Client: The target is a ribosomal protein S18 acetylase RimI-like enzyme from Brucellaceae.

Its sequence is: MSENKAPLTAAWRLMQPSDLSEVHDMSCIVHPDFPEDPAIFADRLSVFAAGAFVLQGDKQLLGYSFSHPWMRFSAPALNTLLHQVPEGADSFYMHDVALLPQARAFGAARKLVTLLVETAEAHGFDSLSLVAVNGSQPYWEKQGFSVQDVPHLQKKLLSYSEDARFMMRNLAK

The starting design, a 66-residue minibinder, is: MVTLTVKKDDTRQEGIRLFRRLRARLRREGRFDAAEAFEAKWKAGMFAFLRAKRQGRAEDLIITVS

Predicted complex (target, then binder):
Amino acid sequence: MSENKAPLTAAWRLMQPSDLSEVHDMSCIVHPDFPEDPAIFADRLSVFAAGAFVLQGDKQLLGYSFSHPWMRFSAPALNTLLHQVPEGADSFYMHDVALLPQARAFGAARKLVTLLVETAEAHGFDSLSLVAVNGSQPYWEKQGFSVQDVPHLQKKLLSYSEDARFMMRNLAK
Amino acid sequence: MVTLTVKKDDTRQEGIRLFRRLRARLRREGRFDAAEAFEAKWKAGMFAFLRAKRQGRAEDLIITVS
Repeated sequence: MSENKAPLTAAWRLMQPSDLSEVHDMSCIVHPDFPEDPAIFADRLSVFAAGAFVLQGDKQLLGYSFSHPWMRFSAPALNTLLHQVPEGADSFYMHDVALLPQARAFGAARKLVTLLVETAEAHGFDSLSLVAVNGSQPYWEKQGFSVQDVPHLQKKLLSYSEDARFMMRNLAK
Repeated sequence: MVTLTVKKDDTRQEGIRLFRRLRARLRREGRFDAAEAFEAKWKAGMFAFLRAKRQGRAEDLIITVS
């Protein structure tokens, strides 16, 4: 019997609580140097569900992302519960992005950045921020982020890694 | 030649521990390009390994870096 292979599909969608176990597994594979407890993932989803996404493939998740409102020029500590977003949040913080290798076939990273920009704008934010690790700074520079020198973050950035950089992207009007 | 073996019955956490230990060894030996290649093979191989486990078809994961 001869069958044509159908194209695989993948789409970003809002994360659900039932995704959390697979999301944690994926985090361990993609971010082996940044262990976080399962409770951290549940906390991020609970705190700002509108900023939590998964890349749904045909038979499994292919990626995830967490983002949430936060104070400009600030980042949460790793493996720390937020419990809530701060009152007066004035930036949209990208906490984590993970993609499996086959997500490349779908242009998933570029689509995610577009989605997060739209989400931030829809919630009234005019910037995205993140902490770049694992030598990812050049990638984020290509996505319109730039390094920001924030002296009071120095100790927290070192807790991530020696190459950690706080980066921001201003959003278009 | 450096080899990582994750047994089919090893947990995900044991696989991560073995990976991090061997990557650290390569880095201590000054073999930074090999460590980077090893990490790329780890991510691809571990993805396939976990998929095979879900399908009941797990075999040992063996990654070699020269």

What does the site look like?

Consultant: It centres on a target helix carrying acidic E22 and D25 alongside hydrophobic M26, C28, I29 and V30. Nearby lie the target's P32 and D33, its K59 to L61 loop, and the stretch from L99 to Q102. The starting design has no reliably predicted position on the target. All structures and binding effects here are computed estimates, which only experiments could confirm.

Client: Each trial is compared with the best design so far, the parent sequence. What does F47Y, in the binder's second helix, do?

Consultant: Computed binding stays about level. The tyrosine is modelled against target M26, I29, Q60 and L100, with a hydrogen bond to E22. This variant has a defined placement where the parent sequence has none, yet it fares no better, so F47 stays.

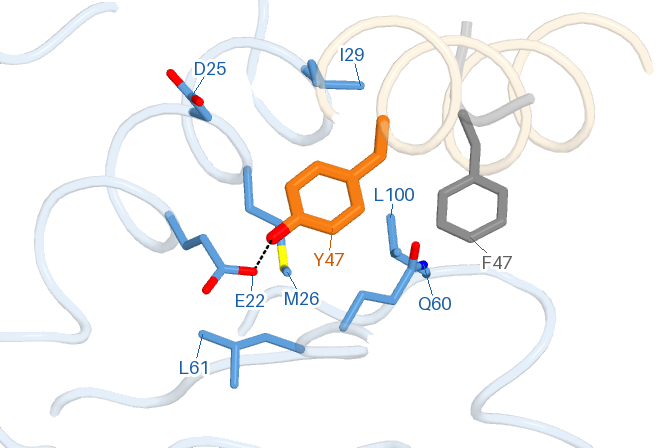
F47Y near target E22, M26, I29 and L100, with the old side chain in gray, the new one in orange and target residues in blue. Dashes in these pictures mark polar contacts in a single prediction; the discussion ignores those that don't recur across predictions.

Client: How about F47I?

Consultant: It is about as likely to bind as the parent sequence, by the model. Isoleucine rests on target M26, I29 and L100, reasonable company for a hydrophobic side chain, but brings no advantage and is not kept.

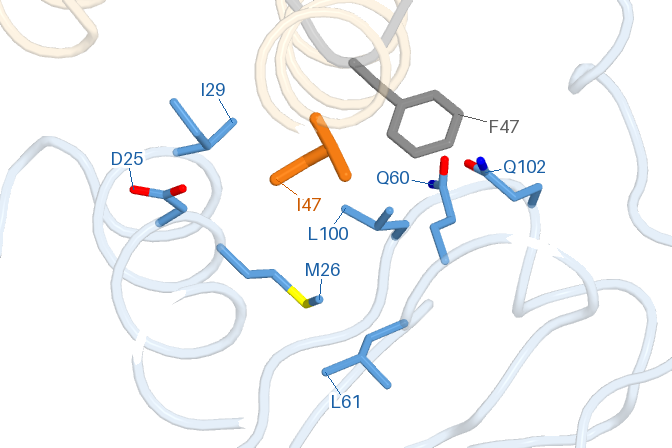
F47I with target M26, I29, L100 and their neighbours.

Client: And a charged residue there, F47K?

Consultant: That is predicted to impair binding, so F47 remains. Neither version settles convincingly on the target, which leaves no contacts to explain the difference.

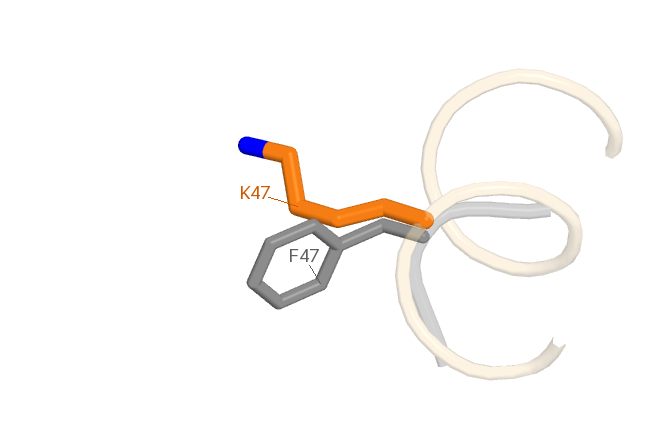
F47K, with the old binder laid onto the new pose and no target residue near enough to draw.

Client: What happens with R20Y, in the first helix?

Consultant: Computed binding goes up sharply, and Y20 enters the parent sequence. The previously uncertain placement is now defined, with the tyrosine lying against target P32 and hydrogen bonding to both the backbone and side chain of D33. Aromatic rings often sit well on proline, so this pairing may help locate the helix on the loop.

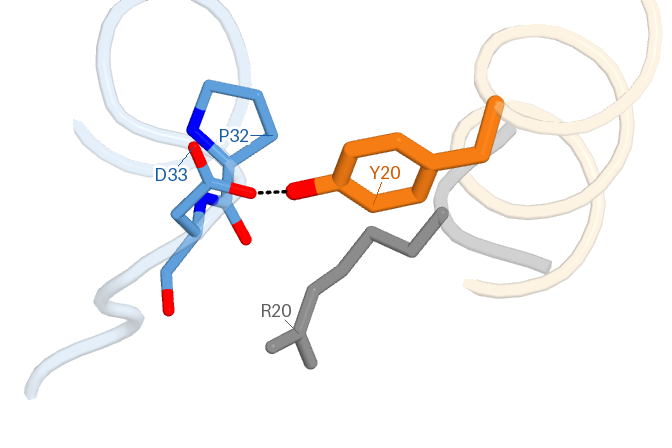
R20Y beside target P32 and D33.

Client: With Y20 in place, what does K43Q do in the second helix?

Consultant: The modelled interface improves greatly, and the mutation is carried forward. Lysine touches target I29 and P101; glutamine keeps both and also reaches V30. These neighbours are nonpolar, so a neutral amide probably costs less to tuck among them than a positive charge does.

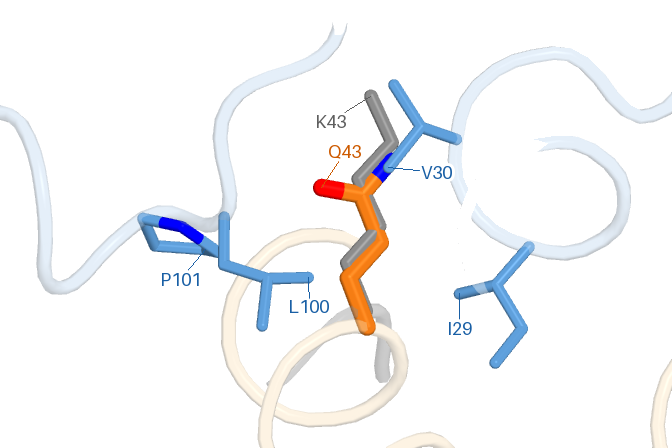
K43Q among target I29, V30, L100 and P101.

Client: How does F47Y fare in this new background?

Consultant: It is expected to be a weaker binder, and is dropped. Phenylalanine now nestles among target E22, D25, M26, I29, Q60, L61 and L100. Tyrosine gives up D25, I29 and L61, while binder R54 loses its hydrogen bond to the backbone of target S21. The added hydroxyl may shift the ring, a cost that perhaps shows only once the binder is well seated.

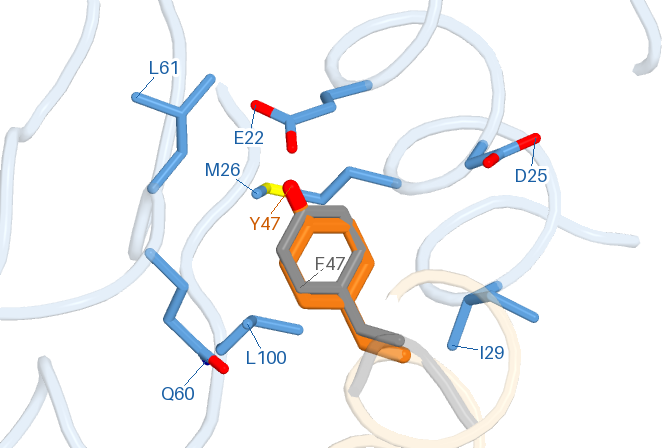
F47Y surrounded by target residues including D25, M26, I29, L61 and L100.

Client: Back at binder position 20, what about Y20K?

Consultant: This is predicted to improve binding, and K20 replaces Y20 in the parent sequence. Lysine still leans on target P32, adds a hydrogen bond to its backbone, and trades tyrosine's hydrogen bond with D33 for a salt bridge. Binder R23 now pairs with D33 too. Charge matching probably helps, but cannot be everything, since the starting arginine is also positive. Side-chain shape may matter as well.

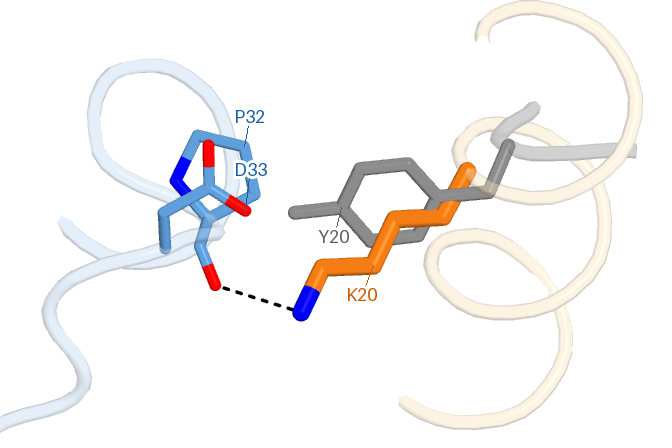
Y20K next to target P32 and D33.

Client: What does A44T do in the second helix?

Consultant: Computed binding is essentially unchanged. Alanine only grazes target P101 and Q102, whereas threonine hydrogen bonds to Q102. Such a bond may merely replace one with water. The parent sequence keeps A44.

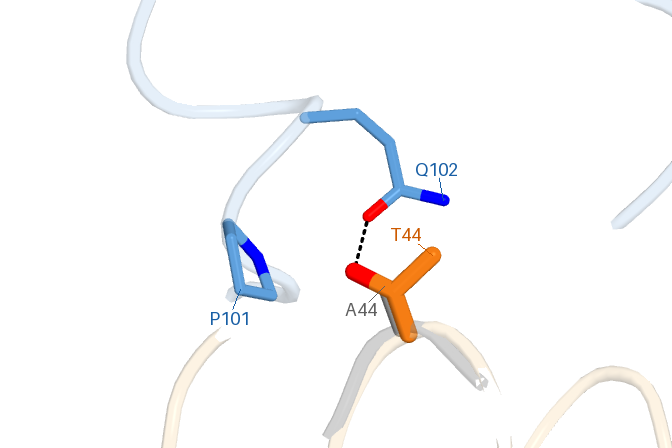
A44T near target P101 and Q102.

Client: And I16Y, in the first helix?

Consultant: The design is far less likely to bind, by the model, so I16 stays. Isoleucine sits against target C28, but with tyrosine the binder has no dependable placement. The larger ring may not fit there, though no new contacts are available to confirm that.

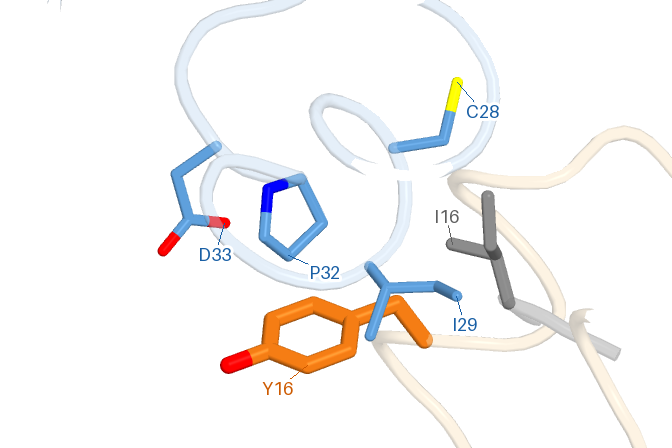
I16Y with target C28, I29, P32 and D33.

Client: What comes of R51K, in the second helix?

Consultant: The modelled interface is about as good as before, and R51 is retained. Lysine preserves arginine's salt bridge with target E22 and its contact with Q60, but lacks the hydrogen bond to the K59 backbone, which suggests that bond is dispensable. Binder F47 also picks up contact with target D25.

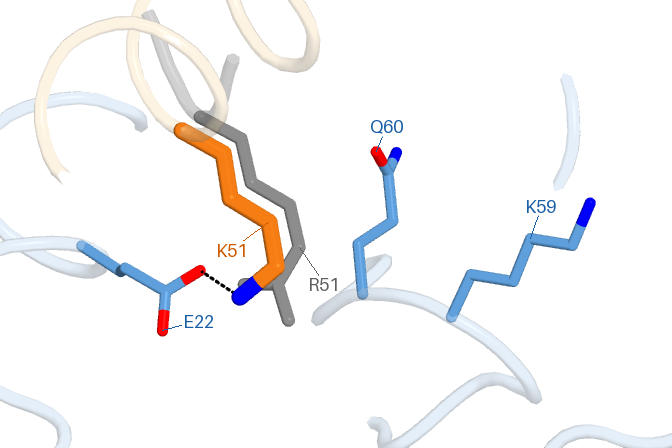
R51K beside target E22, K59 and Q60.

Client: What if that charge is removed, with R51Q?

Consultant: Predicted binding again holds steady, and the parent sequence stands. Glutamine touches target E22 without a salt bridge, leaves K59 and Q60, and hydrogen bonds to D25. Meanwhile binder F47 gains target D25 and loses I29. Either the salt bridge contributes little or the new contacts compensate.

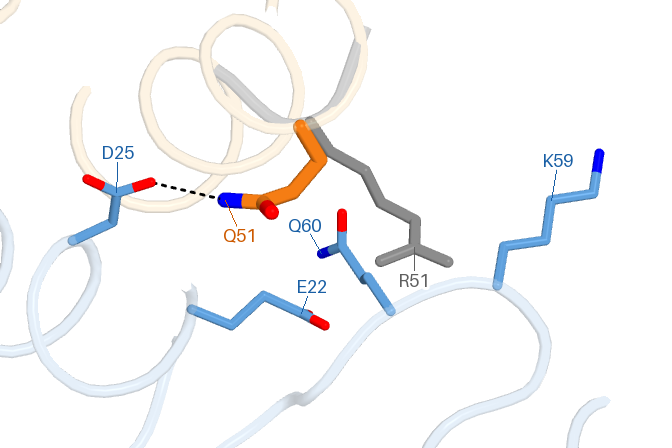
R51Q with target E22, D25, K59 and Q60.

Client: How does Q43R compare?

Consultant: Computed binding goes down steeply, so Q43 stays. Arginine keeps target I29 and V30 and even hydrogen bonds to their backbone, but loses P101. Binder A40 also leaves P101, and F47 loses target E22 and Q60. Both lysine and arginine do far worse than glutamine here, suggesting that a long, positive side chain suits this spot poorly.

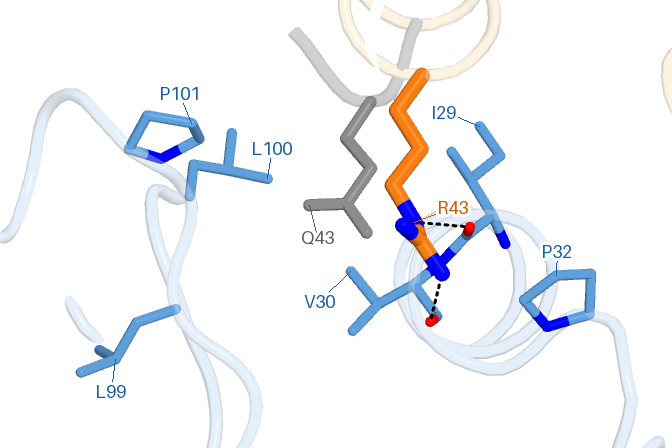
Q43R among target I29, V30, P101 and nearby residues.

Client: What about R12S, in the first helix?

Consultant: It is expected to be a much weaker binder, and is not adopted. Arginine lies along target D25 and C28 and forms a salt bridge with D25, which serine hardly reaches. Binder A40 and Q43 both lose target P101, and Q43 loses V30. New hydrogen bonds, from Q43 to the target's I29 backbone and from R51 to target Q60, evidently do not compensate. R12 may therefore help seat both helices.

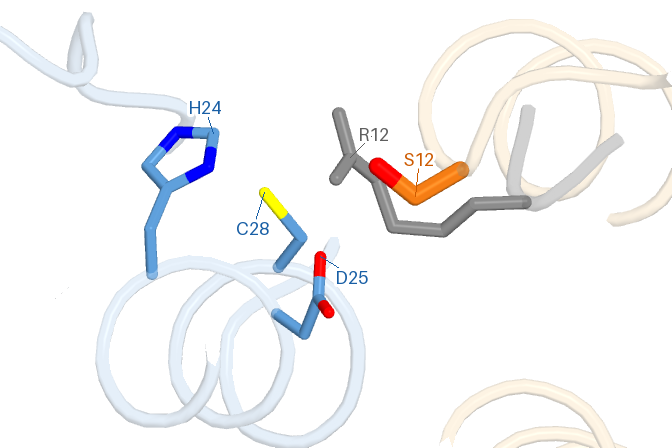
R12S near target H24, D25 and C28.

Client: And R23A, further along that helix?

Consultant: The model sees no real change in binding, and R23 is kept. Alanine has no lasting target contact, so the salt bridge from this position to target D33 disappears, as does binder K20's hydrogen bond to the target's P32 backbone. K20 still pairs with D33, which may make R23 redundant.

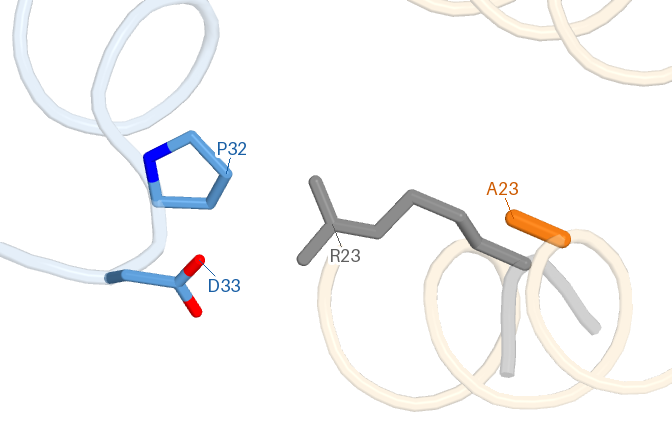
R23A with target P32 and D33.

Client: What does K20W do?

Consultant: The modelled interface deteriorates severely, and the mutation is discarded. Lysine's links to target P32 and D33 vanish as the binder adopts a different pose, with tryptophan against target F48, P69, H123 and F125 and hydrogen bonded to the H123 backbone. Since tyrosine is accommodated at the original site, the trouble may be tryptophan's greater bulk.

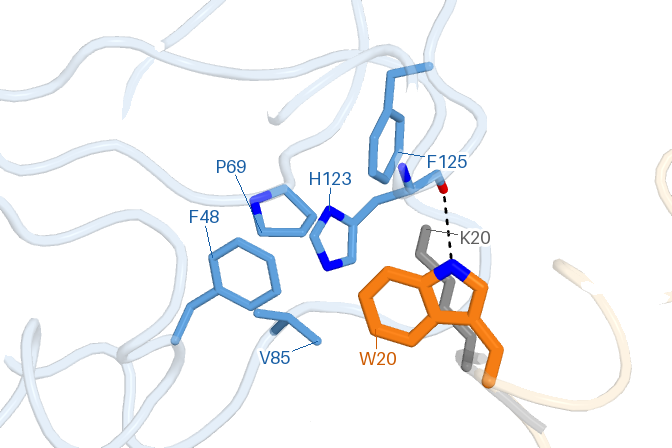
K20W, with the old binder laid onto the new pose, near target F48, P69, V85, H123 and F125.

Client: How does L50K, in the second helix, turn out?

Consultant: It is predicted to impair binding greatly, so L50 remains. Leucine covers target D25 and I29. Lysine touches only D25, without forming a salt bridge, and binder R12 no longer packs against that aspartate. The likely cost is lost hydrophobic cover for I29, perhaps along with crowding of positive charges.

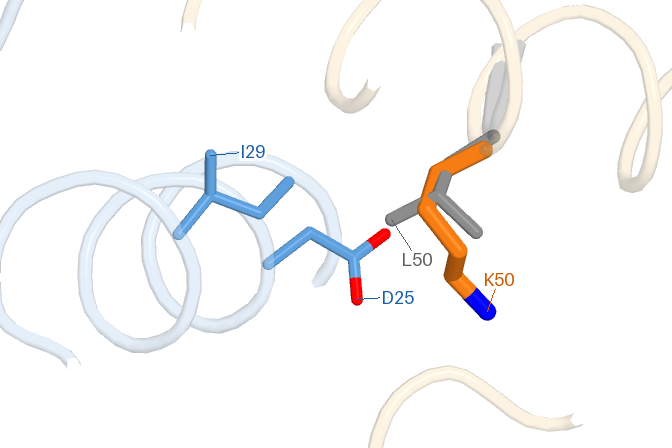
L50K beside target D25 and I29.

Client: And leucine's isomer, L50I?

Consultant: This variant is less likely to bind, by the model, and is set aside. Isoleucine retains target D25 and I29, but its neighbours shift. Binder R12 loses its packing on target D25, F47 exchanges target L61 for D25, and R54 loses its hydrogen bond to the target's S21 backbone. Branching close to the backbone may disturb the fit.

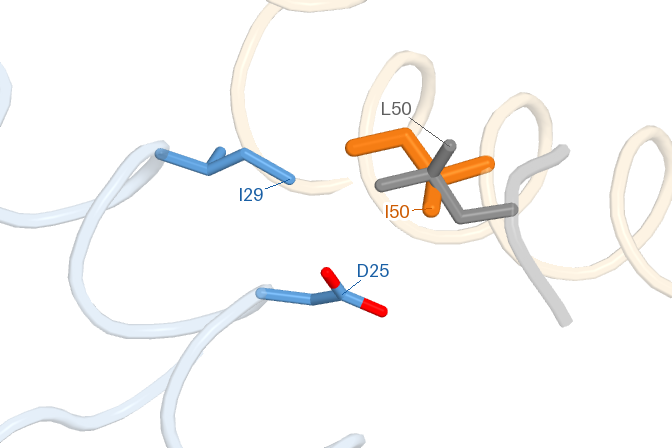
L50I beside target D25 and I29.

Client: What is the effect of K20H?

Consultant: Computed binding goes down, and K20 stays. Histidine rests on target P32 but makes neither the backbone hydrogen bond there nor the salt bridge with D33. Being shorter and mostly neutral, it seems unable to engage D33 as lysine and tyrosine do.

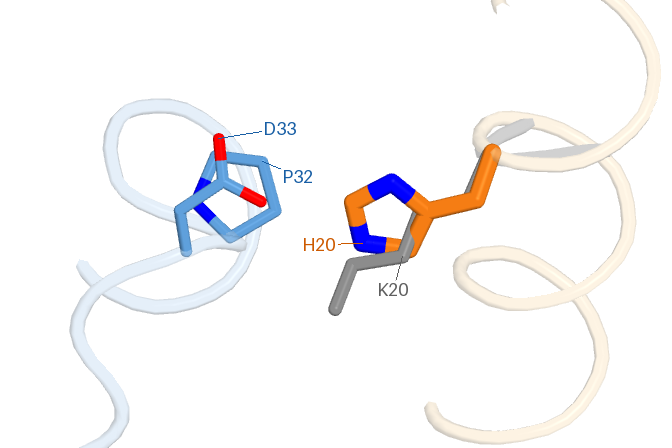
K20H next to target P32 and D33.

Client: And R12I?

Consultant: A weaker binder is expected, so R12 is retained. Isoleucine meets target D25 and I29 but gives up C28 and the salt bridge. As with serine, binder A40 loses target P101, and Q43 loses V30 and P101. Binder Q43 and R51 gain the same hydrogen bonds as in that trial, and F47 now reaches target V30. The penalty is smaller than serine's, possibly because isoleucine preserves some packing.

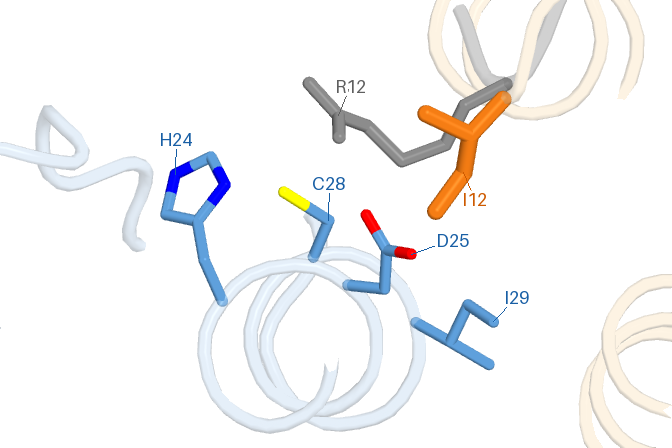
R12I with target H24, D25, C28 and I29.

Client: Which design comes out best overall?

Consultant: The one carrying R20K and K43Q relative to the start, with K20 reached by way of Y20. It is far more likely to bind than the starting design, by the model, and its interface is predicted with confidence.

Its sequence is: MVTLTVKKDDTRQEGIRLFKRLRARLRREGRFDAAEAFEAKWQAGMFAFLRAKRQGRAEDLIITVS

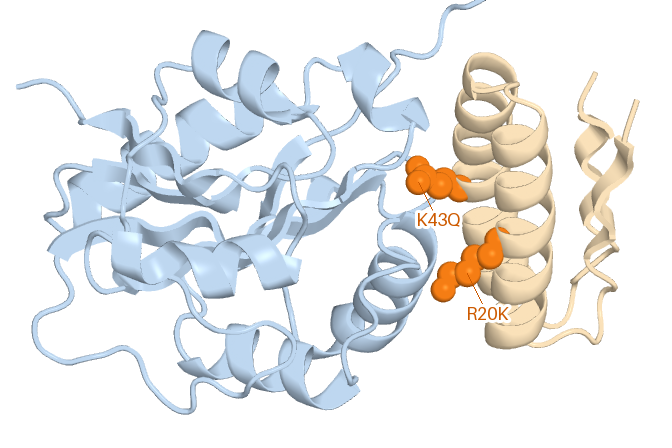
The whole final complex, with the target in pale blue, the binder in pale orange and the changed side chains, K20 and Q43, as orange spheres.

Client: So what does this target want from a binder?

Consultant: The predictions favor a snug, uncharged centre flanked by positive side chains. On the binder's second helix, that means phenylalanine at 47 against target M26, I29, L61 and L100, leucine at 50 over I29, and glutamine at 43 beside I29, V30 and P101. On the first helix, they favor arginine at 12 paired with target D25, isoleucine at 16 on C28, and lysine at 20 engaging P32 and D33. Binder A40, M46 and R54 also touch the target, but no trial changes them, while positions 23, 44 and 51 tolerate the mutations tried.

The predictions argue against positive charge at binder positions 43, 47 and 50, tyrosine at 16, and serine or isoleucine at 12. At 20 they disfavor tryptophan and histidine, as well as arginine in the starting background. Even F47Y and L50I, both modest changes, lower computed binding once the binder is seated, so preserving the central fit appears to matter more than adding hydrogen bonds around it.